# Designing an antibody Fv against MobC

The target is the bacterial plasmid mobilization relaxosome protein MobC.

Target sequence: MRKSEKKKQVIKRDRYLKIRVTEEELEAFKRKFKNSGMRTFSGFVRAMIFEGYIVHFNEEELREIYHLVANISNNISQIILHVSRDDDSFDSDIAEIKEKMAQIWQPLNFFTCKVLQLRH

Starting Fv, numbered sequentially along each chain: VH: QVQLVQSGAEVKKPGASVKVSCKASGYTFTDYAINWVRQATGQGLEWMGWMLPEEDVAGYAQKFQGRVTMTRNTSISTAYMELSSLRSEDTAVYYCARTPLFFQPDFGDSTIVWGQGTTVTVSS VL: QSVLTQPPSVSAAPGQKVTISCSGSSSNIKYYNVYWYQQLPGTAPKLLIYSNSFRASGIPDRFSGSKSGTSATLGITGLQTGDEADYYCGTWDFGPLFSLVFGGGTKLTVL

The two are predicted to dock like this:
Amino acid sequence: MRKSEKKKQVIKRDRYLKIRVTEEELEAFKRKFKNSGMRTFSGFVRAMIFEGYIVHFNEEELREIYHLVANISNNISQIILHVSRDDDSFDSDIAEIKEKMAQIWQPLNFFTCKVLQLRH
Amino acid sequence: QVQLVQSGAEVKKPGASVKVSCKASGYTFTDYAINWVRQATGQGLEWMGWMLPEEDVAGYAQKFQGRVTMTRNTSISTAYMELSSLRSEDTAVYYCARTPLFFQPDFGDSTIVWGQGTTVTVSS
Amino acid sequence: QSVLTQPPSVSAAPGQKVTISCSGSSSNIKYYNVYWYQQLPGTAPKLLIYSNSFRASGIPDRFSGSKSGTSATLGITGLQTGDEADYYCGTWDFGPLFSLVFGGGTKLTVL
């Protein structure tokens, strides 16, 4: 019984990329690698380059979106504060509006933190 | 009852560092931001930065970039502000303030609450 | 200096009325809620007005706030000697960073 010949596709990686980093950057790279669950640092770097995206955003368009969101938030707050000042008959509706607004604001706040690149 | 209690007064020499603590109670610490504001004698309020405890992220005023670090320990509901390379101009009262998250509506029950202030004196 | 502009001082006699202006821009006052603080000597700021026009708990109705365009105004009627303090406006600003900004403060003297 002949063993089937298994042609292994050997990928030879004999070229290098060199990147100068600070000690802090190196530790940050190591943390990202550890959290990725990947087996090798080289494999992690290739995945980040080949599968990653460089995200660009227009700062003016983002600012416009946030201004509109702030306007909506302020208008809703003003309506609720005026209605509830003299009358508690809408307390159930107000509680529902607060809950729905939290469902919008919390993810938006999280997204804002991720996009703004606060220390780098 | 919402309350922010800050650490006690500090006297420091130029070039040293100071770390001020701000312990929060009466609310869910991670649902709100903590801002740090200082005030030199006879001067106005000067914003230093904000800290988002849930995300463990801070944003600093450009004036303090490189000298200030804002951190927190969520298990004890405490925020910290550390200012390094102190100068005599850093003599001020340092306040923490609980504020809404970005864009969070203010329904009258989540307004800004100030700590009592921490006096930091920098003198030779 | 300060992102929001306030007059450095105002004065009036007891029983009179004053207004304190706060001028900002489309990156702050136009879109974001304005807060007003009273600061008595040697104390932390105390919230007077939140969400442009609503009085904080325990603040008498002789304090009022309003906002129009890029400007906000604090009104104080029936002035008392105990109103002598520094007054600050504050709001959010969306510049290169989302930040709190304050006016330079207005010293109120009751003569």

All structures and binding outcomes here are predictions from a modelled interface, not measurements.

## Trial 1: Light-chain F94V

Light-chain F94V, in CDR-L3, is predicted to be tolerated. Phe94 lies against target Arg63 and Tyr66, whereas valine keeps only the backbone hydrogen bond to Arg63. A new contact between heavy-chain Phe103 and target Thr112 may compensate. The starting Fv remains the working design.

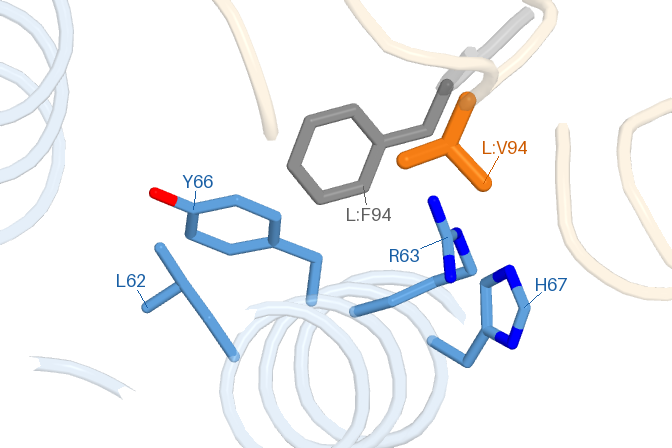
Light-chain F94V (old side chain gray, new orange) with target Leu62, Arg63, Tyr66 and His67 (blue). These views use one predicted model apiece and draw its polar contacts as dashes; the text counts only contacts that most of the models share.

## Trial 2: Heavy-chain P105V and light-chain G95D

With heavy-chain P105V and light-chain G95D together, the modelled interaction gets weaker. Pro105 in CDR-H3 rests on target Met101 and Trp105, while Gly95 in CDR-L3 has a backbone hydrogen bond to target Arg63. The mutant cannot be placed reliably, and neither mutation can be blamed alone. Both are dropped.

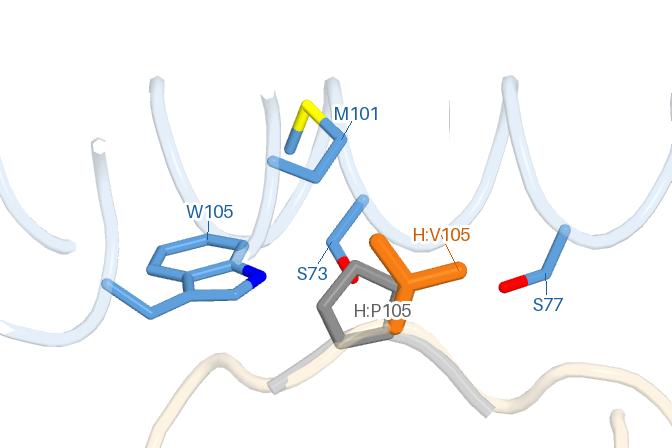
Heavy-chain P105V with target Ser73, Ser77, Met101 and Trp105.

## Trial 3: Heavy-chain L101S and light-chain N33I

Pairing heavy-chain L101S with light-chain N33I leaves predicted affinity about the same. In CDR-H3, serine swaps leucine's packing against target Asn109 for a hydrogen bond. In CDR-L1, isoleucine settles against target Asn74, which asparagine only grazes. Neither mutation is kept.

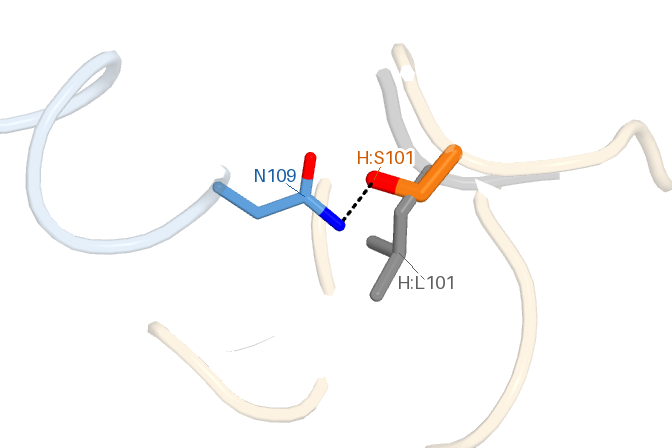
Heavy-chain L101S beside target Asn109.

## Trial 4: Heavy-chain F103P

The predicted effect of heavy-chain F103P is negative. Phe103 in CDR-H3 contacts target Tyr66, Val69 and Leu108, with backbone hydrogen bonds to Ser73 and Trp105. The mutant has no dependable pose, but proline restricts the backbone and lacks an amide hydrogen, which may not suit this loop. The working design stands.

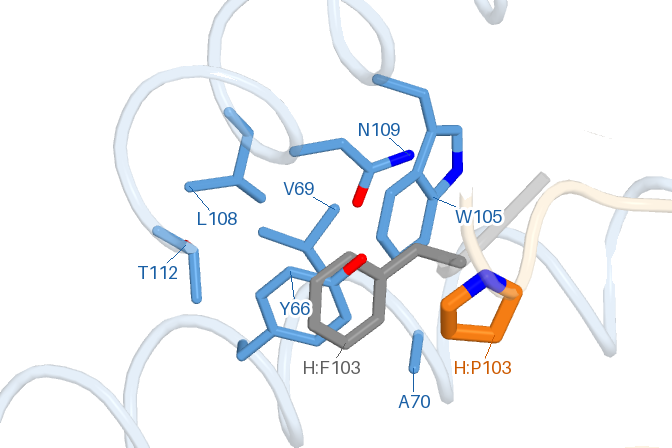
Heavy-chain F103P among target residues including Tyr66, Val69, Trp105 and Leu108.

## Trial 5: Light-chain F98P

Light-chain F98P is predicted to be advantageous and enters the working design. Phe98 in CDR-L3 has no persistent target contact, while proline meets target Leu116.

The heavy chain adjusts too: Val57 replaces Leu52 against target Cys113, Leu101 picks up target Trp105 and Gln106, and Phe103 loses its bond to target Ser73 and its packing on Leu108. Proline may therefore act through loop shape as well as direct contact.

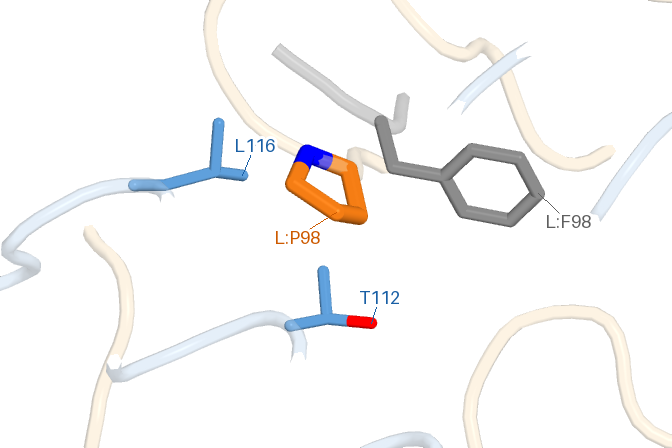
Light-chain F98P with target Thr112 and Leu116.

## Trial 6: Heavy-chain L52T

Heavy-chain L52T, in CDR-H2, is neutral by the score and is not adopted. Leucine now only brushes target Asn109 and Cys113, and threonine makes no lasting contact. The pose shifts, with light-chain Tyr31 and Asn33 gaining hydrogen bonds to target Asn74 as heavy-chain Glu55 and Leu101 lose packing. These changes plausibly cancel.

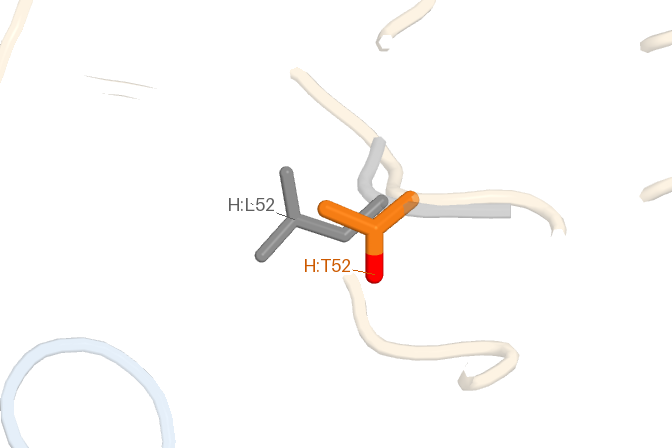
Heavy-chain L52T, with the old binder overlaid on the new pose and no target residue near enough to draw.

## Trial 7: Heavy-chain E54M

Predicted affinity holds steady with heavy-chain E54M. Both glutamate and methionine only skim target Gln106, suggesting that charge matters little at this peripheral CDR-H2 position. Glu54 stays.

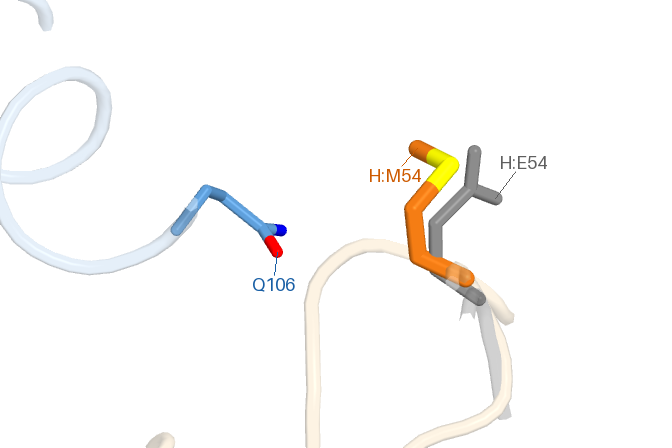
Heavy-chain E54M near target Gln106.

## Trial 8: Heavy-chain F103G and light-chain P96E

Heavy-chain F103G plus light-chain P96E makes the modelled interaction stronger, and both are carried forward. Glycine gives up the ring's packing on target Tyr66 and sits lightly by Ala70, Ser73, Asn74 and Trp105. In CDR-L3, Pro96 scarcely reaches target Arg63 and Leu116, whereas Glu96 makes a backbone hydrogen bond to Arg63 and leans on His120.

Heavy-chain Trp50 and Leu52 gain packing on target Asn109, although heavy-chain Phe102 loses contacts. Removing the ring may let the loops reseat, but this trial cannot separate the two mutations.

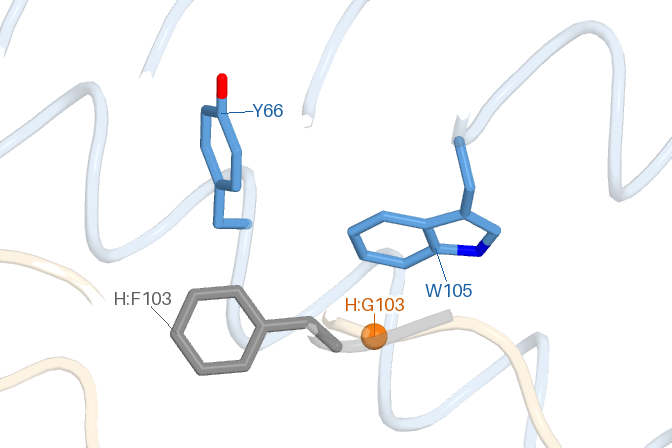
Heavy-chain F103G with target Tyr66 and Trp105.

## Trial 9: Light-chain N33D

Light-chain N33D has little predicted effect and is set aside. Asn33 now hydrogen-bonds to target Asn74, while aspartate makes only glancing contact. Either that bond contributes little, or new packing between heavy-chain Phe102 and target Trp105 offsets its loss.

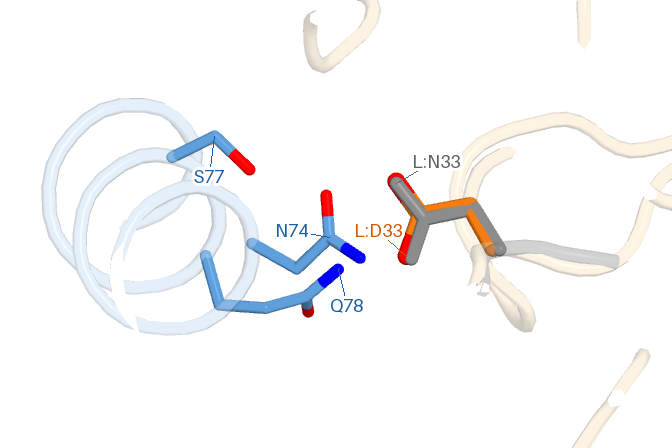
Light-chain N33D with target Asn74, Ser77 and Gln78.

## Trial 10: Heavy-chain G103F

Heavy-chain G103F gives much lower predicted affinity, so glycine stays. Like glycine, the restored phenylalanine only grazes target Ser73 and Trp105. Neighbouring CDR-H3 residues gain packing, but heavy-chain Trp50 loses target Asn109, and heavy-chain Val57 loses target Phe110 and Lys114. Because light-chain Glu96 is still present, this reversion isolates glycine's value in the current background.

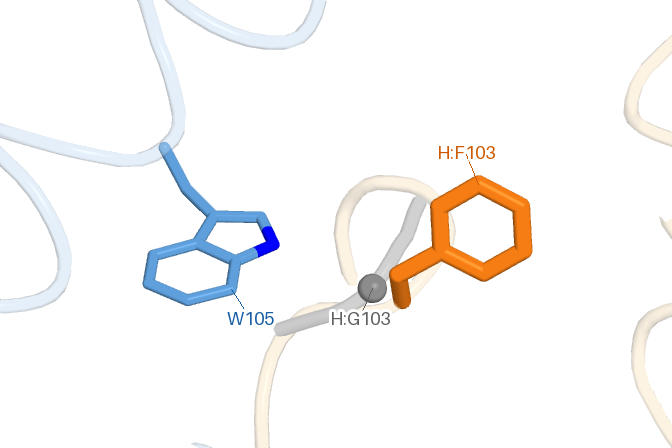
Heavy-chain G103F beside target Trp105.

## Trial 11: Light-chain Y32S

Light-chain Y32S is predicted to be severely damaging and is discarded. Tyr32 in CDR-L1 covers target His67 and Ala70 and hydrogen-bonds to the histidine. No trustworthy pose emerges for serine, which is probably too short to replace the ring despite keeping a hydroxyl.

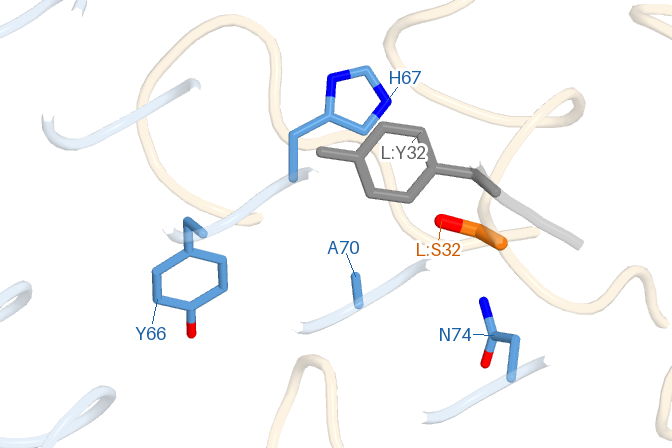
Light-chain Y32S with target Tyr66, His67, Ala70 and Asn74.

## Trial 12: Heavy-chain W50R

Heavy-chain W50R is superior by the score and joins the working design. In CDR-H2, tryptophan's packing against target Asn109 and Cys113 gives way to an arginine hydrogen bond with target Thr112. Heavy-chain Leu101 takes up packing on Asn109, while heavy-chain Val57 loses target Lys114. A long, flexible donor seems to suit this partly polar patch.

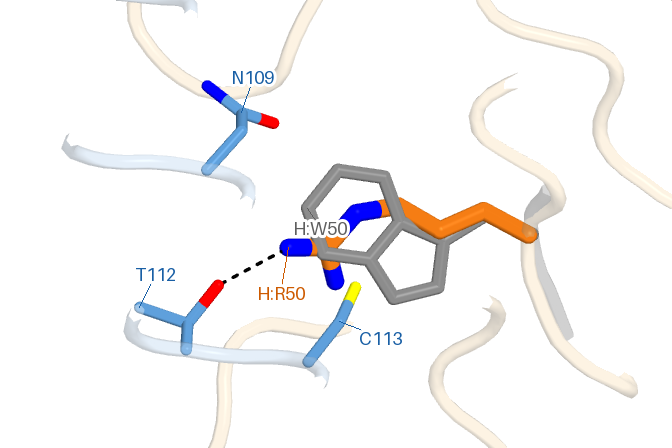
Heavy-chain W50R with target Asn109, Thr112 and Cys113.

## Trial 13: Light-chain Y32S

With light-chain Y32S in the updated working design, the modelled interaction gets far weaker. Tyrosine's packing on target His67 and Ala70 disappears, and serine finds no stable partner. Light-chain Phe94 also trades target Arg63 and Leu116 for Ala70 and Trp105, so the tyrosine may help position CDR-L3. Tyr32 is retained.

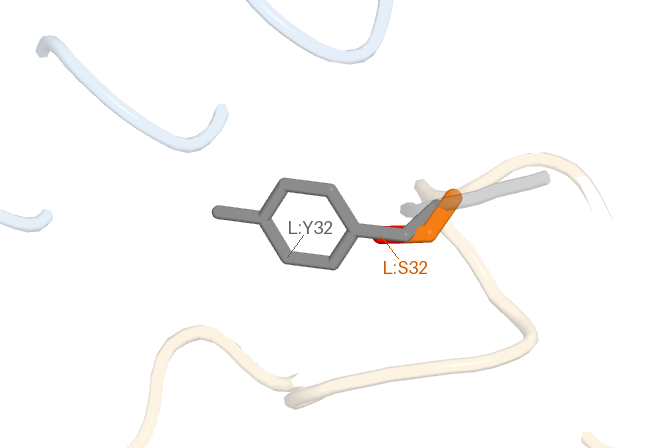
Light-chain Y32S, with the old binder superposed on the new pose and no target residue within drawing range.

## Trial 14: Heavy-chain P105R

For heavy-chain P105R, the predicted effect is strongly negative. Proline now sits against target Ser73 and Ser77, and arginine keeps only Ser77. Although heavy-chain Gln104 gains target Ala102, the light chain loses hydrogen bonds to target Asn74 and Gln78. The long, charged side chain may unsettle the fit along this helix. Proline stays.

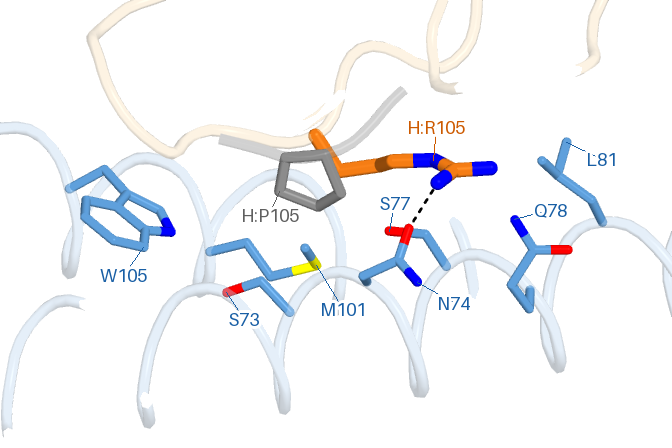
Heavy-chain P105R among target residues including Ser73, Asn74, Ser77 and Gln78.

## Trial 15: Heavy-chain G103F

Heavy-chain G103F, now alongside heavy-chain Arg50, is far inferior by the score and is rejected. Where glycine makes only faint contact, the ring presses on target Tyr66 and Trp105. However, heavy-chain Phe102 loses Tyr66, heavy-chain Leu101 loses target Asn109, and light-chain Phe94 loses its backbone hydrogen bond to target His67. The ring apparently gains its contacts at its neighbours' expense.

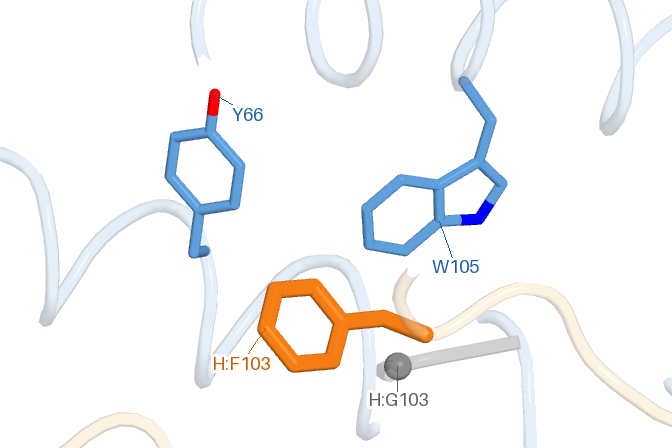
Heavy-chain G103F with target Tyr66 and Trp105.

## The final design

The best design comes from trial 12 and carries heavy-chain W50R and F103G with light-chain P96E and F98P. Its predicted affinity is far higher than the starting Fv's, and its interface is modelled with confidence.

Final sequence: VH: QVQLVQSGAEVKKPGASVKVSCKASGYTFTDYAINWVRQATGQGLEWMGRMLPEEDVAGYAQKFQGRVTMTRNTSISTAYMELSSLRSEDTAVYYCARTPLFGQPDFGDSTIVWGQGTTVTVSS VL: QSVLTQPPSVSAAPGQKVTISCSGSSSNIKYYNVYWYQQLPGTAPKLLIYSNSFRASGIPDRFSGSKSGTSATLGITGLQTGDEADYYCGTWDFGELPSLVFGGGTKLTVL

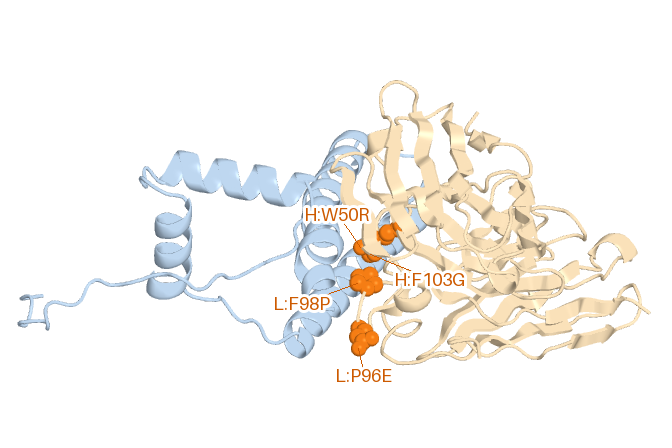
The final complex, with MobC pale blue, the Fv pale orange and side chains that differ from the start as orange spheres.

## What MobC wants from a binder

The predictions favor aromatic side chains along the target's helices, most clearly light-chain Tyr32 on target His67 and Ala70. Heavy-chain Phe102 on target Tyr66, heavy-chain Phe107 on target Ile80 and Met101, and light-chain Phe54 on target Leu81 and His82 also carry the modelled interface, though none is varied here.

They also favor compact loop residues: glycine at heavy-chain 103, proline at heavy-chain 105 against target Ser73 and Ser77, and proline at light-chain 98, which ends up against target Thr112. That threonine suits a hydrogen-bonding arginine at heavy-chain 50, while light-chain Gly95 and Glu96 hold target Arg63 through backbone hydrogen bonds.

They argue against shrinking light-chain Tyr32 to serine, placing arginine at heavy-chain 105, or using proline at heavy-chain 103. Phenylalanine at 103 is also disfavored in the later designs, even when its ring packs against the target.